Interviewer: An aspartate ringed by binder arginines marks this site on a bacterial DNA-packaging protein.

The target sequence is: MLVTLDEAKLYLKVDCDTDDSLITSCINSAEELCEDILRFPLIEFVEVPETVKQAALYAIGNLYEQRETVDMHSMIDLMKRLLFAYRKEGW

The starting minibinder is: SRPPVRRIRRRIIDGDPDLTVAELEGALAMAERGARIALREHGPDSHEYLRNVPAINLIRQELARIAAQ

The two are predicted to dock like this:
Amino acid sequence: MLVTLDEAKLYLKVDCDTDDSLITSCINSAEELCEDILRFPLIEFVEVPETVKQAALYAIGNLYEQRETVDMHSMIDLMKRLLFAYRKEGW
Amino acid sequence: SRPPVRRIRRRIIDGDPDLTVAELEGALAMAERGARIALREHGPDSHEYLRNVPAINLIRQELARIAAQ
């Protein structure tokens, strides 16, 4: 997954550096969830599809805003719906 | 690294019908221990610590979901 810190901060509407470590962790966690759902590493995309980026950003937003109160099942269910077409295409 | 925790996470995501409460509780204990070690050794802002938080949340929520059935 190739969501940059700057892209994540724009999505989250964060304009300071205070939470950079937390946001970076959210990016990495969102990447791992995407890879678990897709069953292949995101680095194998030549170009990351916009839909895959949106699934990652959706997860980043939930993990950042809600931390330990995030409804992980609901979040993962929506991510699955977004990512399903790319899982069948396989890379 | 903790291959069993990630494998359990994958099984939760996949809805594996053979996944047991004992396996979930074992994975949770392992993830919580890993988080405590990472916190002590690398600090609360570290990748090593922070990467554990979503996994712990998912396992806890799966256990709670099963308990509510």

Designer: All structures and binding outcomes here are predictions, with no measurements behind them. Each variant is compared with the parent sequence, the best design so far.

Interviewer: Binder Ile13, in helix 1, touches target Asp36, Ile76 and Lys80; binder Leu58, in helix 3, touches Met72 and Ile76. Does phenylalanine in place of both make a poorer binder?

Designer: Yes, far poorer by prediction. No reliable bound arrangement emerges, so contacts cannot explain it, and neither substitution can be blamed alone.

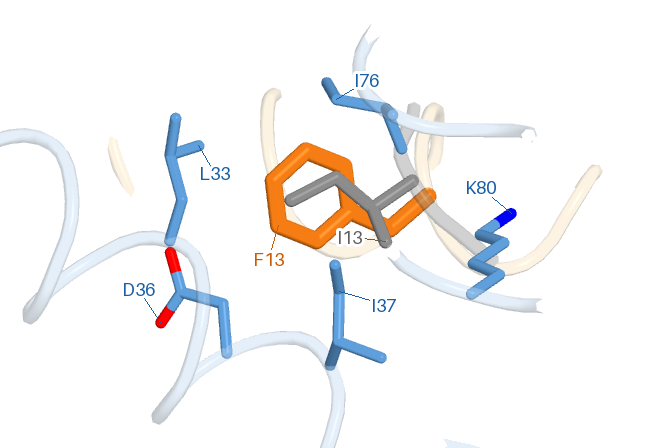
Phenylalanine in place of Ile13 near target Asp36 and Ile76, with the old side chain gray, the new orange and target residues blue. Here and below, any dashes link polar atoms that lie close in one sampled model; the discussion ignores those that don't recur across predictions.

Interviewer: Does valine in place of Arg65, which rests against target His73 from helix 3, strengthen binding?

Designer: No, predicted binding matches the parent sequence. Valine only grazes His73, suggesting that the arginine's contact adds little.

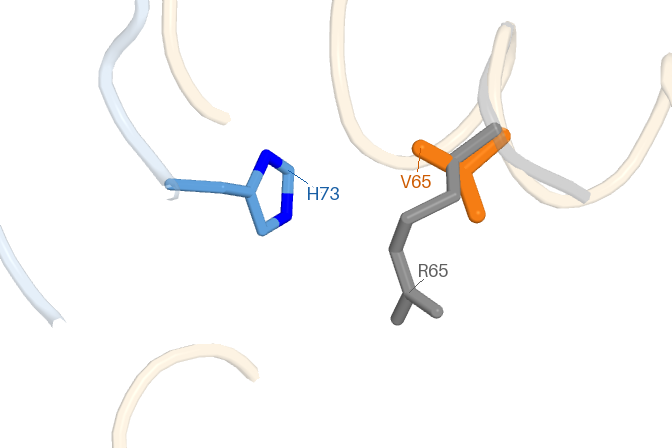
Valine in place of Arg65, beside target His73.

Interviewer: Summarise the effect of tyrosine in place of Leu58, against target Met72 and Ile76.

Designer: Enhanced predicted binding, so this becomes the parent sequence. Tyrosine keeps those partners and adds target His73; its ring probably covers this largely hydrophobic patch more fully.

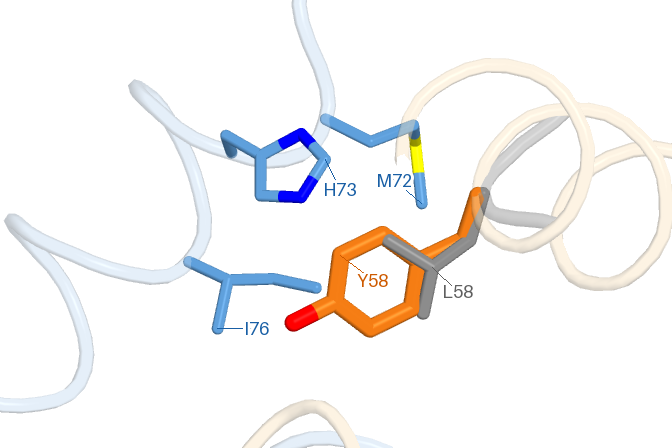
Tyrosine in place of Leu58, with target Met72, His73 and Ile76.

Interviewer: Binder Gln61, in helix 3, hydrogen-bonds to the target backbone at Val70 and Met72. Is phenylalanine in its place poorer?

Designer: Yes, modelled binding is far weaker. The ring meets target His73 but cannot make those hydrogen bonds, which likely explains the loss.

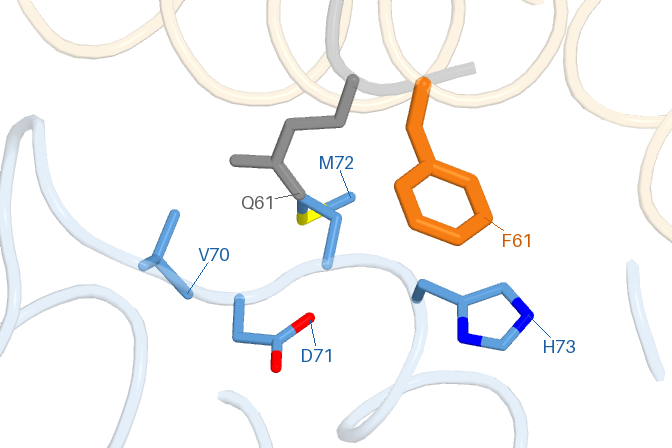
Phenylalanine in place of Gln61, with target Val70 through His73.

Interviewer: Does glutamine in place of Asn57, which brushes target Arg67, Glu68, Val70 and Met72 from helix 3, bring stronger binding?

Designer: No, computed binding weakens sharply. Glutamine hydrogen-bonds to the Glu68 backbone and lies against Met72, so the contacts leave the drop unexplained.

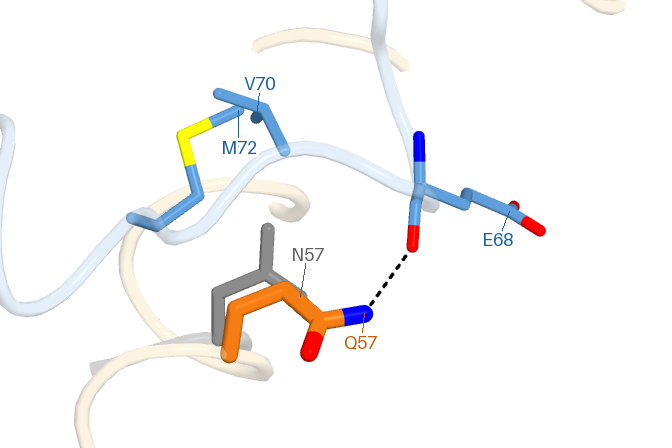
Glutamine in place of Asn57 near target Glu68 and Met72, with the old binder overlaid on the new pose.

Interviewer: What follows from isoleucine in place of Pro54, which meets target Leu63 from helix 3?

Designer: Better predicted binding, and the substitution is carried forward. Isoleucine touches target Met72 as well as Leu63. Removing proline may help by letting the helix settle more favorably.

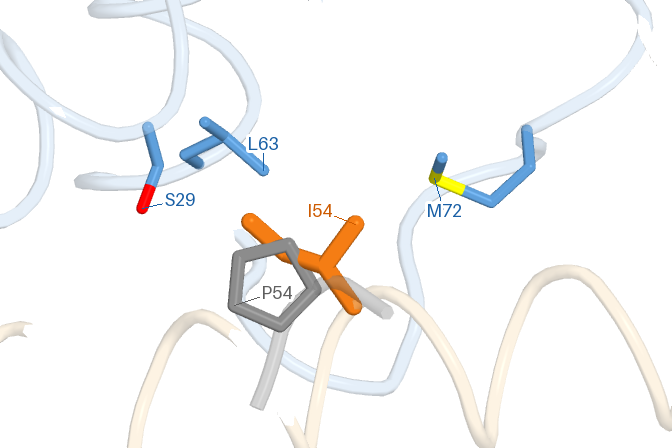
Isoleucine in place of Pro54, with target Leu63 and Met72.

Interviewer: Is binding poorer with lysine in place of Gln61, the partner of the target's Val70 and Met72 backbone?

Designer: Yes, predictions make it poorer. Lysine forms a salt bridge with target Asp71 and touches His73, but that apparently cannot repay the lost backbone hydrogen bonds.

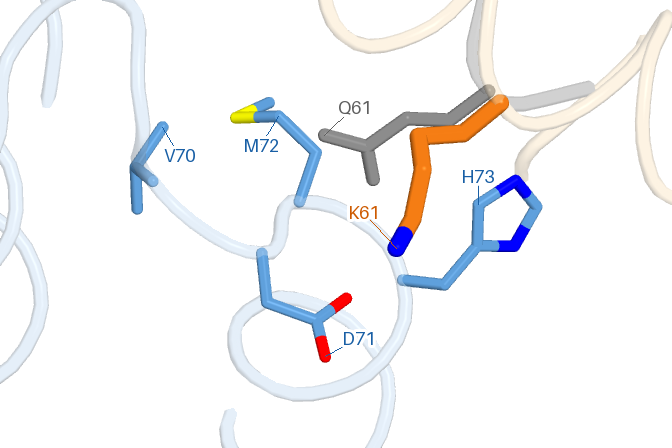
Lysine in place of Gln61, with target Val70 through His73.

Interviewer: Binder Arg6, in helix 1, pairs with target Glu35 and Asp36 and hydrogen-bonds to the Glu32 backbone. Does lysine in its place strengthen binding?

Designer: No, expected binding weakens. Only the Asp36 salt bridge survives. Arginine's broad guanidinium group probably spans this acidic cluster better than a single amine.

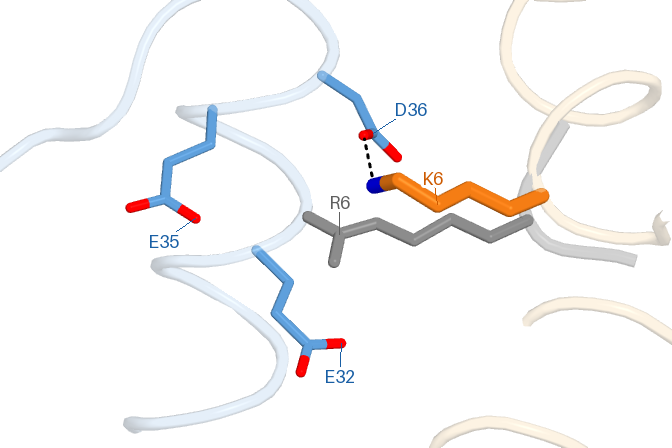
Lysine in place of Arg6, with target Glu32, Glu35 and Asp36.

Interviewer: Summarise the consequence of lysine in place of Val53, a helix 3 residue lying against target Glu68.

Designer: Essentially unaltered predicted binding, so valine stays. A salt bridge to Glu68 forms, perhaps offset by binder Asn57 losing its hold on that residue.

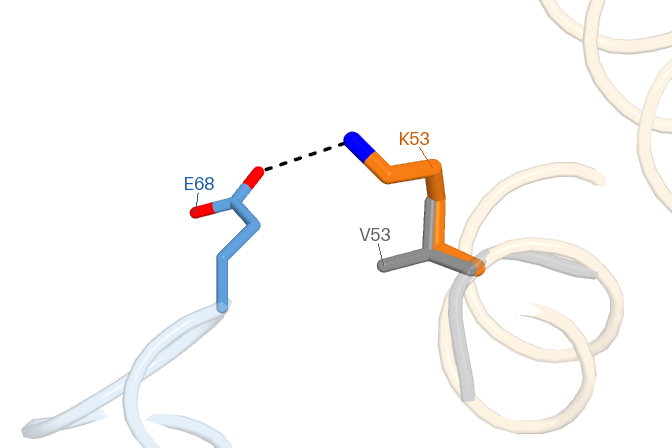
Lysine in place of Val53, beside target Glu68.

Interviewer: Binder Asp14, in helix 1, pairs with target Arg39, while binder Tyr49, in helix 3, skims Arg67. Is the variant with asparagine in place of Asp14 and tryptophan in place of Tyr49 poorer?

Designer: Yes, a poorer binder as modelled. Asparagine reduces the salt bridge to a hydrogen bond, and tryptophan hardly reaches target Glu68. The lost charge may matter, but the substitutions are not separated.

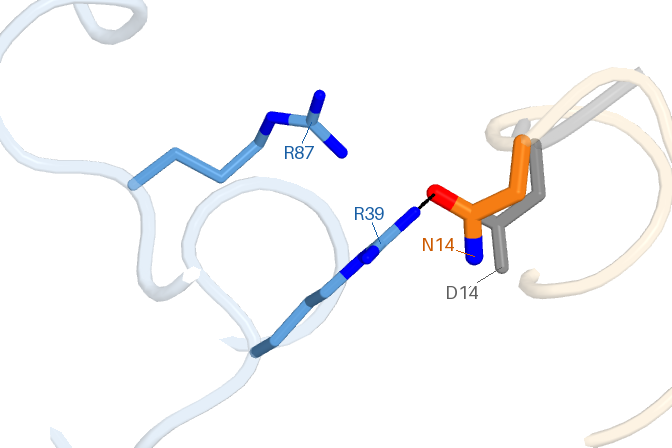
Asparagine in place of Asp14, with target Arg39 and Arg87.

Interviewer: Does phenylalanine in place of Tyr49, at the fringe of target Arg67, bring stronger binding?

Designer: No, computed binding stays level. The ring still only skims Arg67, so the hydroxyl seems dispensable.

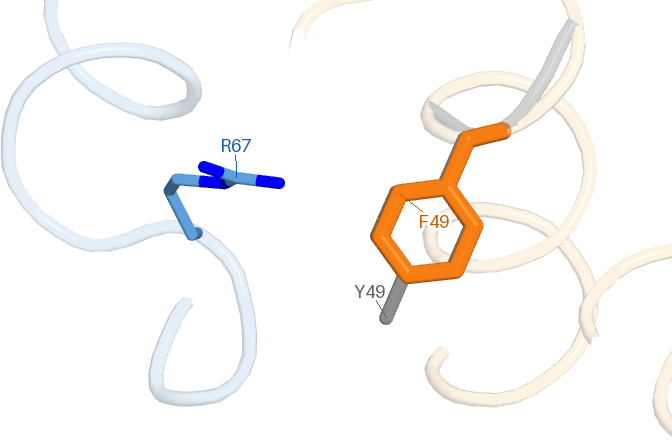
Phenylalanine in place of Tyr49, near target Arg67.

Interviewer: Binder loop residue Asp45 touches target Leu22 and makes a backbone hydrogen bond with Ser25. What does glutamate in its place do?

Designer: Predicted binding is about the same. Those contacts persist, and the longer side chain approaches the like-charged target Asp19, apparently gaining nothing.

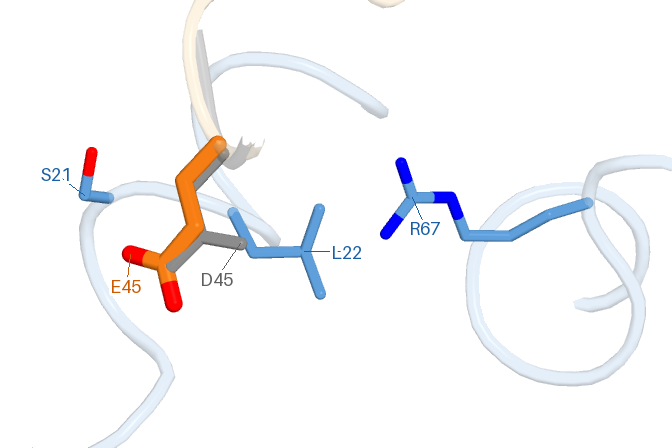
Glutamate in place of Asp45, with target Ser21 and Leu22.

Interviewer: Is glutamine in place of Tyr49 poorer, with no ring to brush target Arg67?

Designer: No, it is predicted to be equivalent, and the parent sequence stands. Glutamine finds no lasting partner, suggesting that this position contributes little.

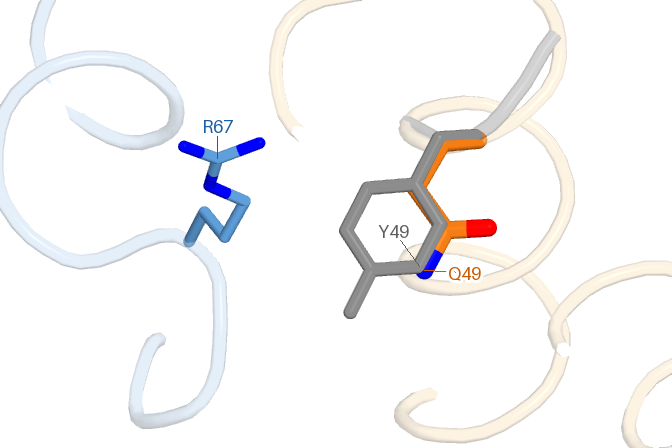
Glutamine in place of Tyr49, near target Arg67.

Interviewer: Binder Arg9, in helix 1, touches target Leu33 and pairs with Asp36. Binder His47, in helix 3, contacts target Ser25, Asn28, Ser29 and Glu32. Do isoleucine in place of Arg9 and phenylalanine in place of His47 strengthen binding?

Designer: Yes, stronger binding is predicted, and both enter the parent sequence. Isoleucine scarcely meets Asp36. Phenylalanine covers the same stretch as histidine, trading the Glu32 hydrogen bond for packing, while binder Arg6 gains a salt bridge to Glu32. That rearrangement may help, though neither substitution earns individual credit.

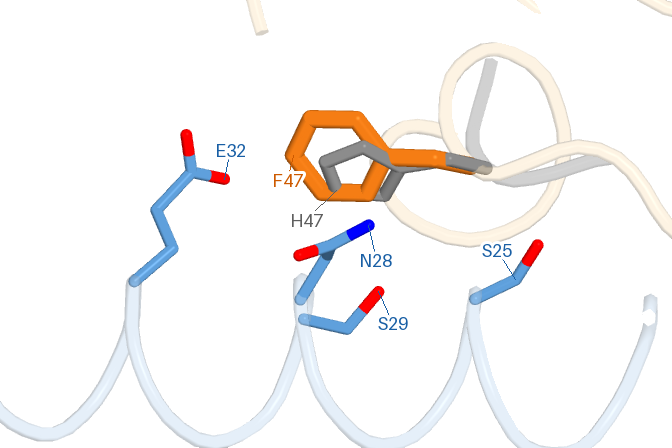
Phenylalanine in place of His47, with target Ser25, Asn28, Ser29 and Glu32.

Interviewer: Summarise the effect of arginine in place of Val53, which now lacks a consistent target partner.

Designer: Unaltered modelled binding, so valine remains. Arginine pairs with target Glu68, but binder Phe47 and Ile54 lose some packing, possibly cancelling the benefit.

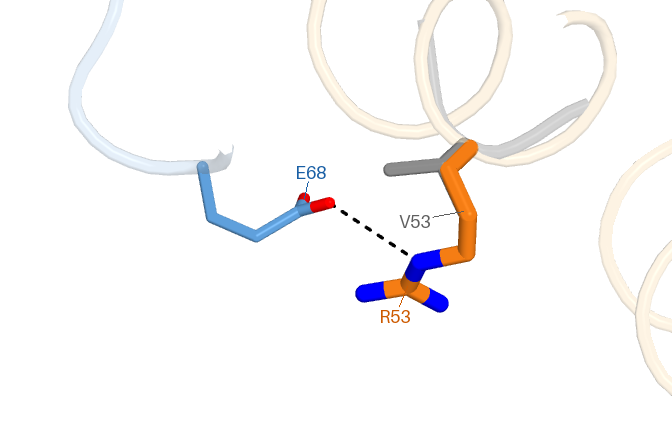
Arginine in place of Val53, beside target Glu68.

Interviewer: Is glycine in place of Ile54, which sits against target Leu33 and Leu63, poorer?

Designer: No, it is equivalent by prediction, and is not adopted. Glycine merely grazes target Met72. The earlier gain may therefore owe more to removing proline than to adding bulk.

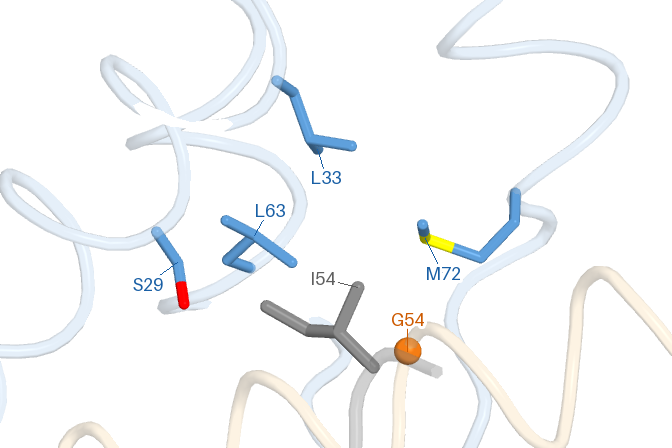
Glycine in place of Ile54, with target Leu33, Leu63 and Met72.

Interviewer: Binder Ile13 lies against target Asp36, Ile37 and Ile76, with a backbone hydrogen bond to Lys80. Does valine in its place bind more strongly?

Designer: No, expected binding matches the parent sequence. Valine retains the Ile37 and Lys80 contacts, which seem to suffice.

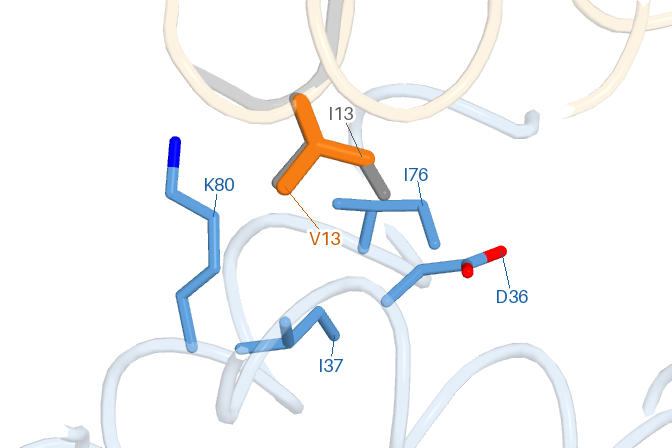
Valine in place of Ile13, with target Asp36, Ile37, Ile76 and Lys80.

Interviewer: Which design comes out best overall?

Designer: The one carrying Ile9, Phe47, Ile54 and Tyr58. It has a confidently modelled interface and is predicted to bind far better than the start.

Its sequence is: SRPPVRRIIRRIIDGDPDLTVAELEGALAMAERGARIALREHGPDSFEYLRNVIAINYIRQELARIAAQ

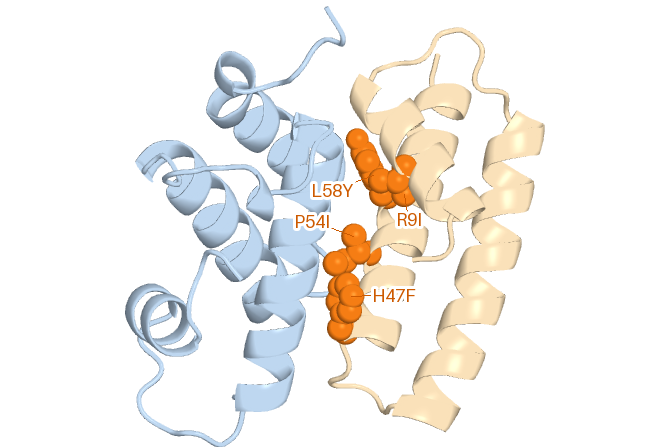
The final complex, with the target pale blue, the binder pale orange and side chains that differ from the start as orange spheres.

Interviewer: What does this target want from a binder?

Designer: On binder helix 1, the predictions favor arginine at 6 for the target's Glu32, Glu35 and Asp36, and a branched aliphatic residue at 13. Aspartate at 14 probably helps by facing target Arg39 and Arg87. Binder Arg10 and Arg51 also pair with the acidic cluster, though neither is varied.

On helix 3, they favor tyrosine at 58 over target Met72, His73 and Ile76, glutamine at 61 for backbone hydrogen bonds, and asparagine rather than glutamine at 57. Position 54 accepts isoleucine or glycine, and phenylalanine at 47 is favored together with isoleucine at 9.

They argue against proline at 54, lysine at 6, lysine or phenylalanine at 61, and paired phenylalanines at 13 and 58. The single substitutions at 45, 49, 53 and 65 change predicted binding little, even when they add a salt bridge.